# Reshaping a minibinder for a DUF402 protein

The target is a DUF402 domain-containing protein from the Patescibacteria group, and the sequence here may be one domain of it.

Target sequence: MKIRFVDATRIRNTIDTDFTGVGTHADYPYIPLGELWISKSLKDEKAVFVALWKLERSMRGKPFRLIREKAKKTLTTPKKTKVAVKKTMRKGTYKIVFVDGATVRAGLDPYFLLGGHGLVYPYIPKNEIWIDTKQDPSETKYTILHEMDEHQRMSKGMSYDDAHDFALAVERMHRRKDGVADFTRG

Its site combines aspartate-rich loops, an acidic helix, and a largely basic stretch around a phenylalanine. The binder is a helical protein of 70 residues.

Starting binder: MFEWRRARRILRRIRRYARRSGNPADLALLDRLEDFIENEFTLEQADDVYAALYRLLAEFAAASGDDDDD

Folding the sequences together gives this model.
Amino acid sequence: MKIRFVDATRIRNTIDTDFTGVGTHADYPYIPLGELWISKSLKDEKAVFVALWKLERSMRGKPFRLIREKAKKTLTTPKKTKVAVKKTMRKGTYKIVFVDGATVRAGLDPYFLLGGHGLVYPYIPKNEIWIDTKQDPSETKYTILHEMDEHQRMSKGMSYDDAHDFALAVERMHRRKDGVADFTRG
Amino acid sequence: MFEWRRARRILRRIRRYARRSGNPADLALLDRLEDFIENEFTLEQADDVYAALYRLLAEFAAASGDDDDD
Repeated sequence: MKIRFVDATRIRNTIDTDFTGVGTHADYPYIPLGELWISKSLKDEKAVFVALWKLERSMRGKPFRLIREKAKKTLTTPKKTKVAVKKTMRKGTYKIVFVDGATVRAGLDPYFLLGGHGLVYPYIPKNEIWIDTKQDPSETKYTILHEMDEHQRMSKGMSYDDAHDFALAVERMHRRKDGVADFTRG
Repeated sequence: MFEWRRARRILRRIRRYARRSGNPADLALLDRLEDFIENEFTLEQADDVYAALYRLLAEFAAASGDDDDD
């Protein structure tokens, strides 16, 4: 396994807006076989993502649900590590909570990346949107936009998969409008 | 991280074609595939499943007359 530290913002702006910051070829076809890509902004947490990779390989004949439960049990210390909140703000009906993502991964869920909301993550309160402060600050507005749009659609009964797909389209549109994105390579 | 992202994204592309046609047999097939991906799909199967899903995507795209990738 070769580890690569990558510019996740550039990937999201040129190749795949759905890139969360960590993955392999099994997740993203543009990642070469035998490589683990980790966002440069997460390089201090390399050990967590290598441990997840090893766990997934040891359980490669099991459904993801069992792998996620095993990761939560074996790779978190919920009594030792509490979620650190950096700041909060209100946006519309939502409370935006800026969290130290390393503490979420170590204390609750090693798969938490980038952001999330309470309709997907049971540990997040229903009307809260959590933003991982370990991501590049330039990503924050796009993550907030994505999670708010997704939550609104799911609140009206849309499935996660469809809501996520719409939220990505809205996010791509805003990235283009801001002049940071070029998706012609796809 | 193996949240079935790649498989789910391919399936969503196929479902967009199936919804345009409205064929009940196609929609039922896609419901069964979604259940498989959610409940049975493993990393060990990934290459074979992706290859099958891409073949299916090409069939749906050809039937709708759409030659472009999404």

Every structure here is computed, and every binding outcome is inferred from those structures rather than measured. Each candidate makes one or more swaps in the reference, meaning the best binder so far, and is compared with it.

## The first helix and its supporting contacts

Q: Is the candidate with F2->Y, R12->E and Y50->F going to bind the target worse?

A: Yes, far worse in the prediction. In the reference, binder F2 touches target D27 and F64, Y50 hydrogen-bonds to the backbone of target A26, and R12 forms salt bridges with target D161 and D165. The candidate cannot be placed reliably. Repulsion between E12 and those aspartates is a plausible cause, though the swaps are not separated.

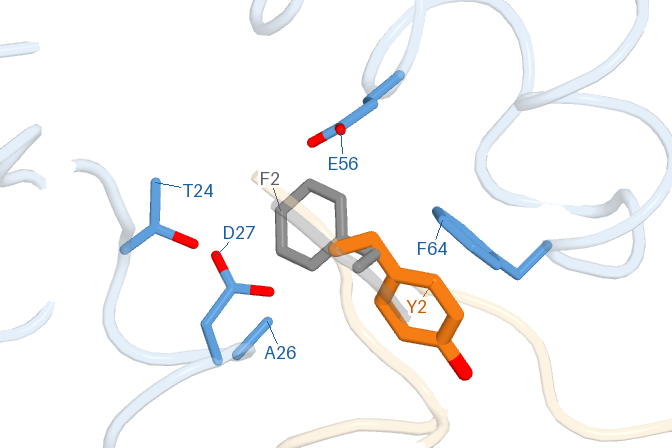
F2->Y near target D27, E56 and F64, with the old side chain gray, the new one orange and target residues blue. Each close-up shows one of several predicted models, with close polar atoms joined by dashes; the description keeps to bonds found in a majority of the models.

Q: How do M1->H, W4->I and Y50->F look for binding?

A: Poor; predicted binding deteriorates sharply. Binder M1 originally nestles against target V22, L52, E56 and Y111, while W4 rests on target F64. Losing the aromatic ring at position 4 may matter, but the candidate's position is too uncertain to tell.

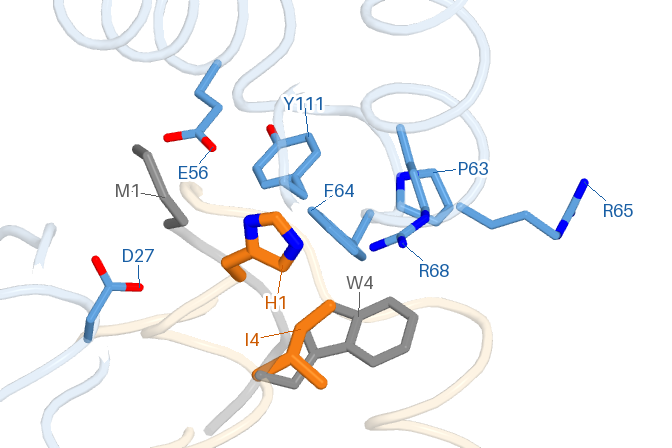
M1->H and W4->I laid onto the reference pose, near target E56, F64 and Y111.

Q: What happens to binding if we go with E3->I, T42->H and L43->Q?

A: It is predicted to weaken. In the reference, binder E3 touches target F64, T42 lies along target G61, K62 and P63, and L43 leans on target R60. The new contacts are unclear, but a bulkier histidine or a polar glutamine might fit this target loop less well.

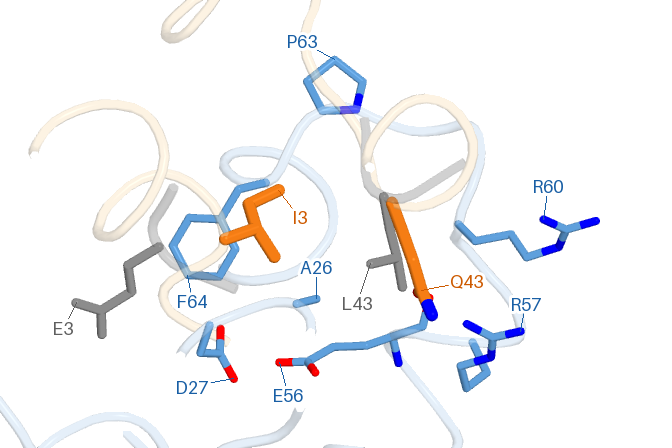
L43->Q and E3->I laid onto the reference pose, near target E56, R60 and F64.

Q: Will the candidate with W4->F, R5->Y and R16->M bind worse?

A: Yes, modelled binding is worse. Binder F4 keeps the contact with target F64. However, R5's salt bridge to target D18 and hydrogen bond to target H164 give way to a tyrosine that only grazes target D18 and Y160. M16 also loses the bridge to target D165. The missing charge pairs are the likeliest explanation.

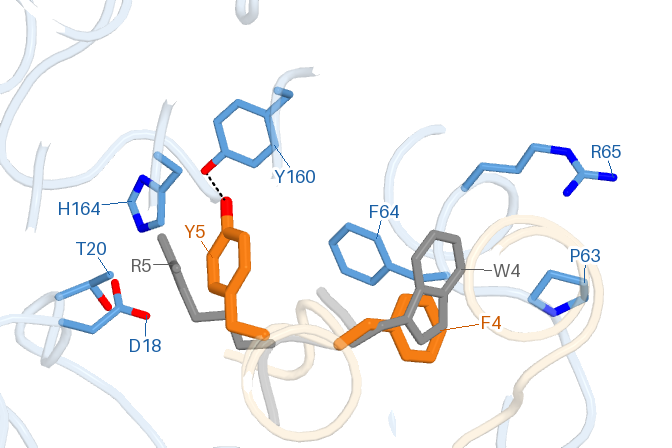
R5->Y and W4->F with target D18, F64, Y160 and H164.

Q: How does the pair F41->E and Y54->S look for binding?

A: Poor, with a large predicted loss. In the reference, binder F41 only brushes target K62, P63 and F64, and Y54 has no consistent partner on the target. These contacts do not explain the result, and the candidate has no dependable placement. Removing two aromatic side chains might unsettle the binder's own fold.

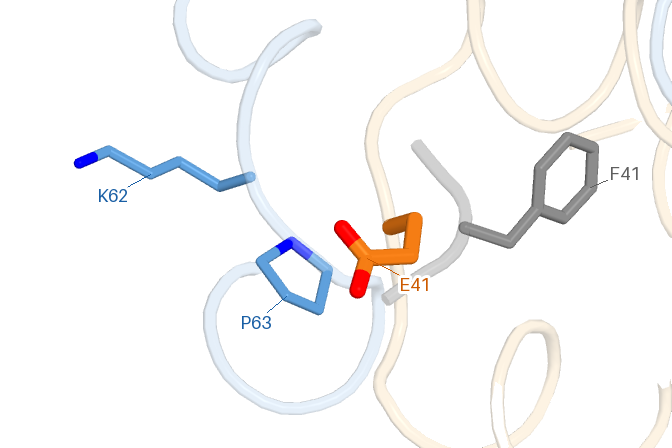
F41->E laid onto the reference pose, beside target K62 and P63.

Q: What happens to binding with F2->H and L43->W?

A: Computed binding gets much weaker. Binder F2 meets target D27 and F64 in the reference, and L43 shares a backbone hydrogen bond with target R60. Tryptophan may be too large for that close approach, although there is no trustworthy pose to confirm it.

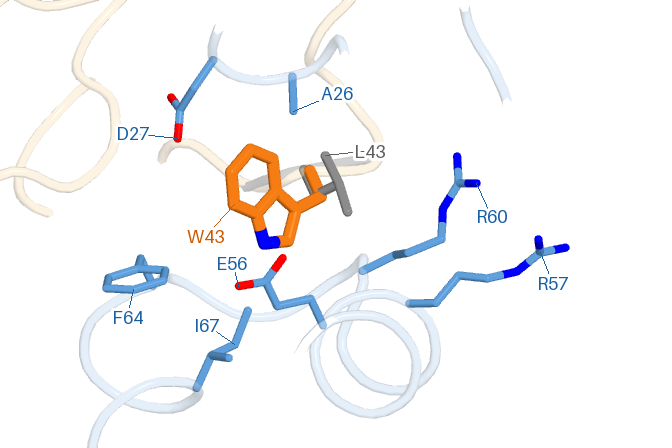
L43->W among target E56, R57, R60 and F64.

## Arginines at the acidic surface

Q: Is the R9->F candidate going to bind worse?

A: Yes, it is predicted to. Binder R9 forms salt bridges with target D16 and D18, whereas phenylalanine finds no lasting contact. Binder R5 gains a contact with target T20, apparently too little to compensate. This single swap suggests that the acidic loop prefers a positive partner to a hydrophobic ring.

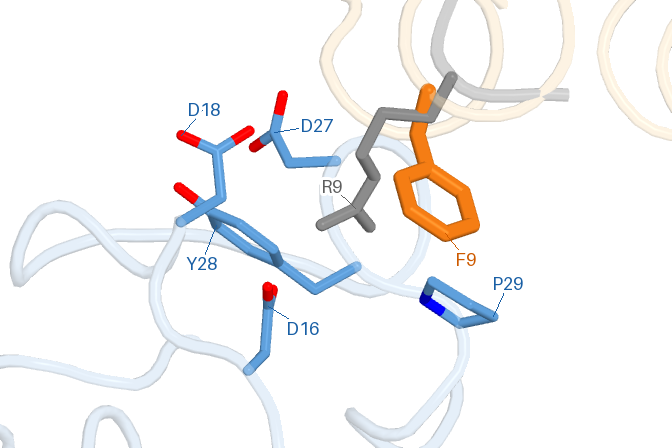
R9->F with target D16, D18 and Y28.

Q: How do R19->Q, L43->E and E44->G look for binding?

A: Poor; modelled binding declines, and the pose becomes uncertain. In the reference, binder R19 pairs with target D162, while L43 and E44 both bond to the backbone of target R60. Glutamine gives up the charge, and flexible glycine may loosen the start of the binder's third helix.

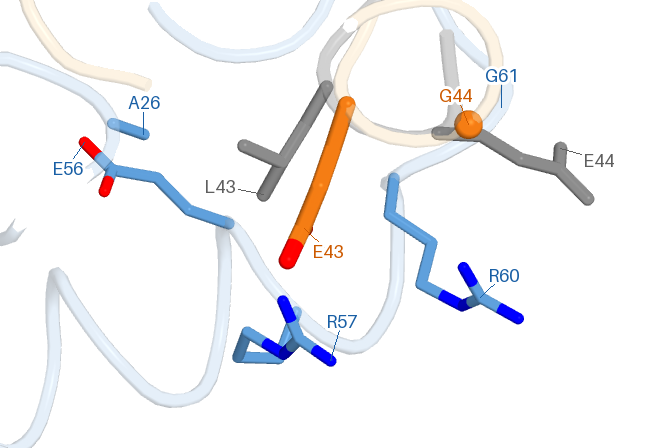
L43->E and E44->G laid onto the reference pose, near target E56, R60 and G61.

## The binder's N-terminal end

Q: What happens to binding if we go with F2->R?

A: Very little; predicted binding is roughly unchanged, and the swap is not kept. Binder F2's contacts with target D27 and F64 become glancing ones with target T20, D27, Y111 and L113, and binder M1 leaves target V22 and L52. The original packing at this tip seems dispensable.

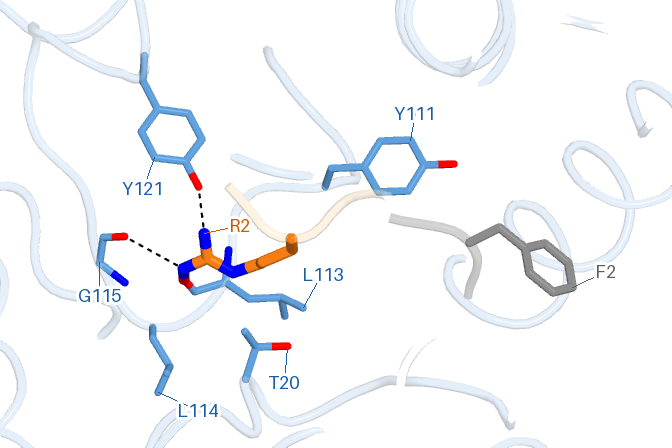
F2->R near target T20, Y111 and L113, with the old binder laid onto the new pose.

Q: Will the candidate with F2->M and E44->A bind worse?

A: No, about equally by prediction, so the reference stays. Binder M2 now lies against target Y160. Binder M1 loses packing, while W4 and R6 gain contacts. A44 retains the backbone hydrogen bond to target R60, a bond that needs no glutamate side chain.

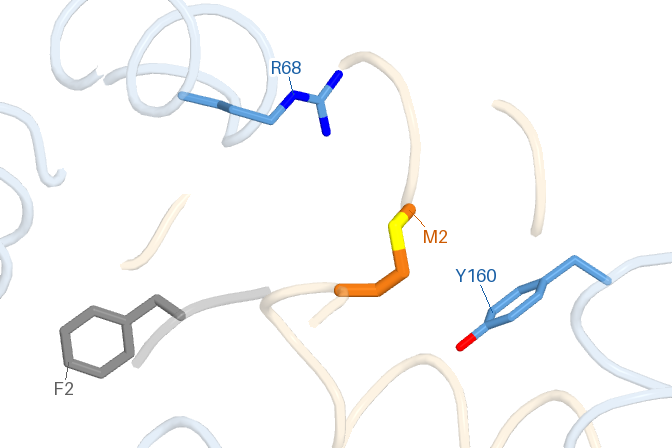
F2->M near target R68 and Y160, with the old binder laid onto the new pose.

## From the aspartates to the loop beside target F64

Q: How do R9->Q and T42->I look for binding?

A: Poor; computed binding falls steeply, leaving no reliable pose. Neutral glutamine cannot reproduce binder R9's salt bridges to target D16 and D18. Isoleucine adds bulk and removes a hydroxyl where binder T42 meets target G61, K62 and P63. Either could contribute.

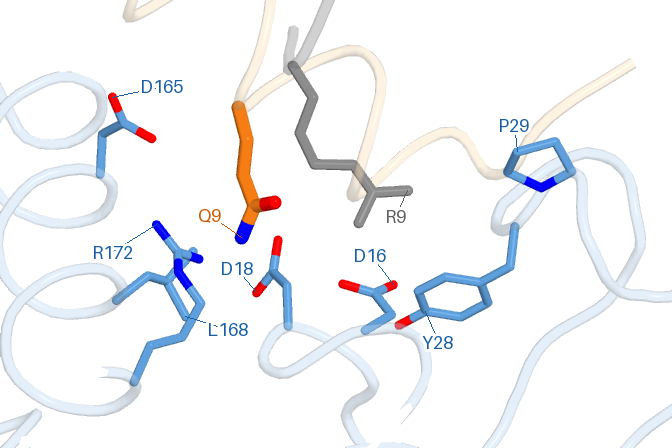
R9->Q laid onto the reference pose, near target D16, D18 and Y28.

Q: What happens to binding with R12->K and E44->M?

A: It is expected to weaken. Binder R12 both packs and pairs with target D161 and D165, and E44 sits against target R60 and G61. Lysine keeps the charge but lacks arginine's broad hydrogen-bonding tip. That may matter, but two swaps and an uncertain pose leave the cause open.

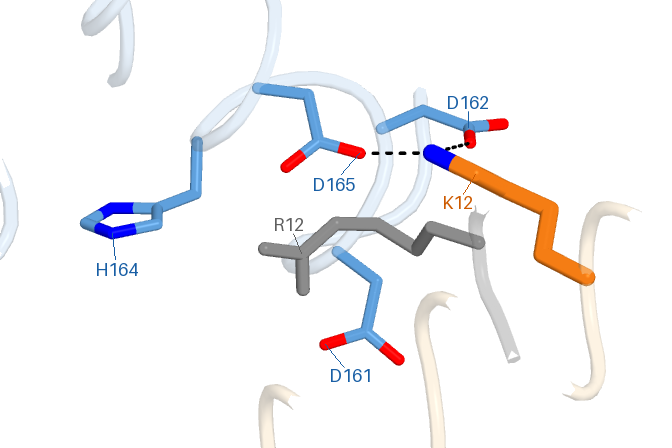
R12->K with target D161, D162, H164 and D165.

Q: Is the candidate with W4->Y and Y50->F going to bind worse?

A: No, it is predicted to bind better and becomes the reference, with both swaps carried forward. Binder Y4 rests on target F64 as tryptophan does, while F50 gives up the hydrogen bond to target A26. The tip rearranges: binder M1 trades target V22 and L52 for a backbone hydrogen bond to target E56, and binder F2 trades its bond to target D27 for packing against target G23 and L36. This reseating may explain the gain, which belongs to the two swaps jointly.

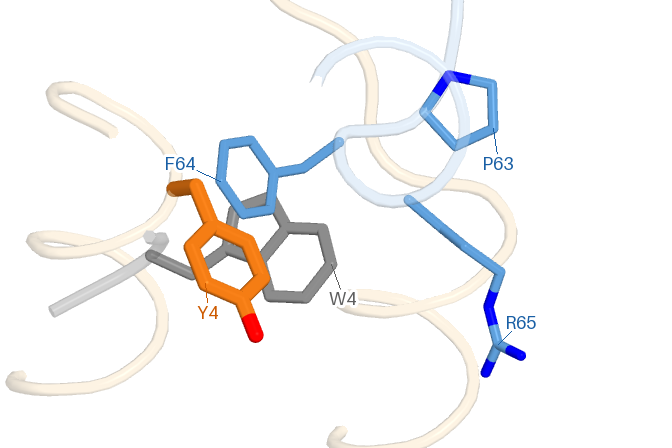
W4->Y beside target P63, F64 and R65.

Q: How does L43->I look for binding?

A: Promising: predicted binding improves, and I43 joins the reference. Like leucine, it contacts target E56 and R60 and bonds to the latter's backbone. Elsewhere, binder F41 gains a backbone hydrogen bond with target F64, and binder R12 reaches target H164. Branching closer to the backbone may let the neighbouring binder loop settle more snugly.

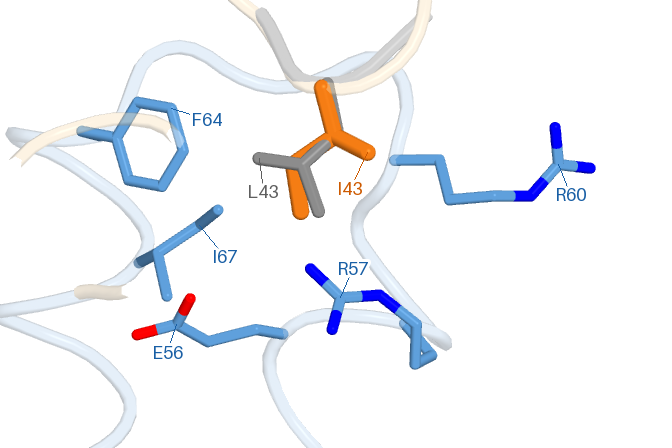
L43->I among target E56, R60 and F64.

Q: What happens to binding if we go with Y4->F and R9->Q?

A: It gets far weaker in the model, and the new contacts cannot be read with confidence. In the reference, binder Y4 lies on target F64, while R9 bridges target D16 and D18 and touches target Y28. Position 4 stays aromatic, so the lost charge is the stronger suspect, consistent with the earlier swaps at position 9.

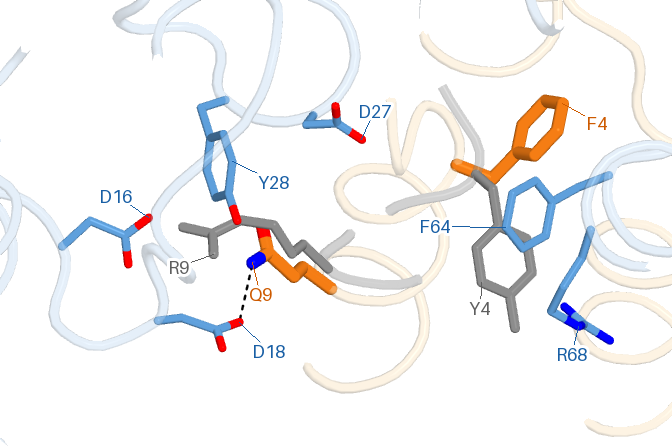
R9->Q and Y4->F with target D16, D18, Y28 and F64.

## The basic stretch and the binder's second and third helices

Q: Will the candidate with T42->N and E44->R bind worse?

A: Yes, the prediction is far worse, with no convincing placement. Binder T42 and E44 together follow the target loop from R60 to P63. Asparagine may fit it poorly, and arginine brings positive charge near target R60 and K62, where it could be repelled.

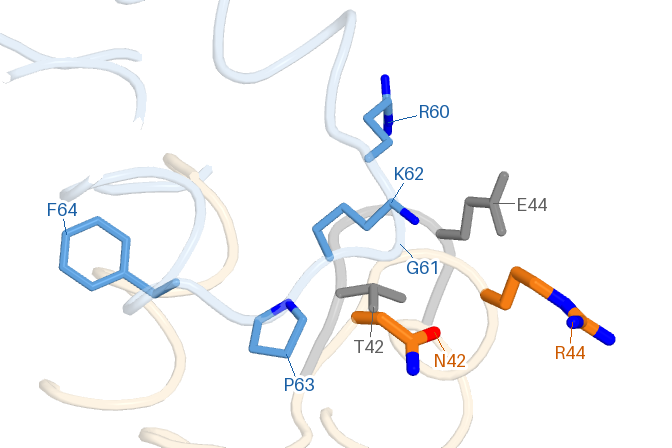
T42->N and E44->R along target R60, G61, K62 and P63.

Q: How do R13->K, E34->S and N39->E look for binding?

A: Promising: computed binding improves, and all three enter the reference. Binder S34 removes a negative charge close to target D161, and E39 turns a hydrogen bond with target R65 into a salt bridge. Position 13 has no stable target contact before or after. Binder R15 gains a bridge to target D162, although R9 loses target D16 and F2 loses target L36. Better charge matching probably helps, but no swap can take the credit alone.

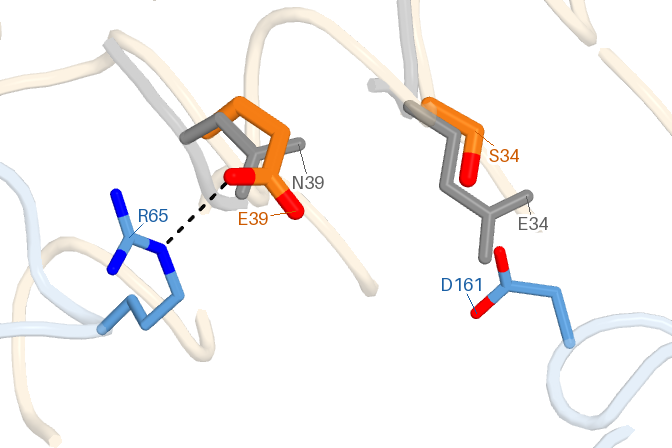
N39->E and E34->S with target R65 and D161.

## What this target wants from a binder

The best design overall carries W4->Y, R13->K, E34->S, N39->E, L43->I and Y50->F. It is predicted to bind far better than the start, with a confidently modelled interface.

Final binder: MFEYRRARRILRKIRRYARRSGNPADLALLDRLSDFIEEEFTIEQADDVFAALYRLLAEFAAASGDDDDD

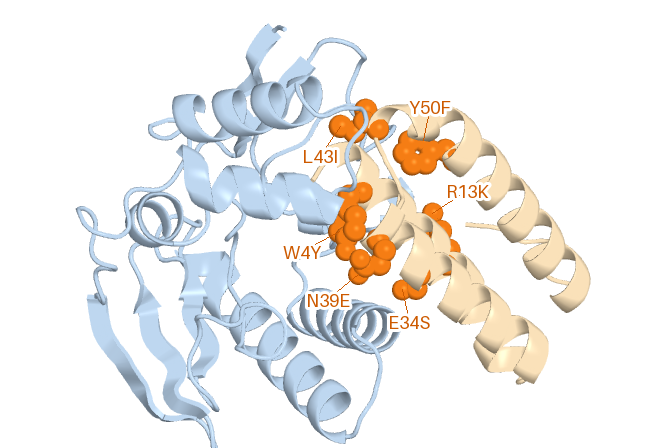
The final complex, with the target pale blue, the binder pale orange and side chains that differ from the start as orange spheres.

The predictions favor a row of arginines along the binder's first helix. R5, R6 and R9 engage the target's loops from D18 to P29, while R8, R12, R15, R16 and R19 pair with target D161, D162 and D165. Every candidate replacing one of these fares worse, though only R9 is tested alone. On the binder's second helix, the favored design has glutamates at 38 and 39, facing target R68 and R65, and a small neutral residue at 34 near target D161.

Around target F64, the predictions favor an aromatic residue at binder position 4, tyrosine in the best design, together with F41, T42 and I43. The backbones of binder positions 43 and 44 hold target R60. Position 2 appears more forgiving, and the hydroxyl at position 50 can be spared.

The main thing to avoid is removing positive charge opposite the target's aspartates. More tentatively, since the evidence comes from combined swaps, the predictions also disfavor replacing T42, putting a polar or very bulky side chain at 43, placing glycine or arginine at 44, and stripping the aromatic rings from binder positions 41 and 54.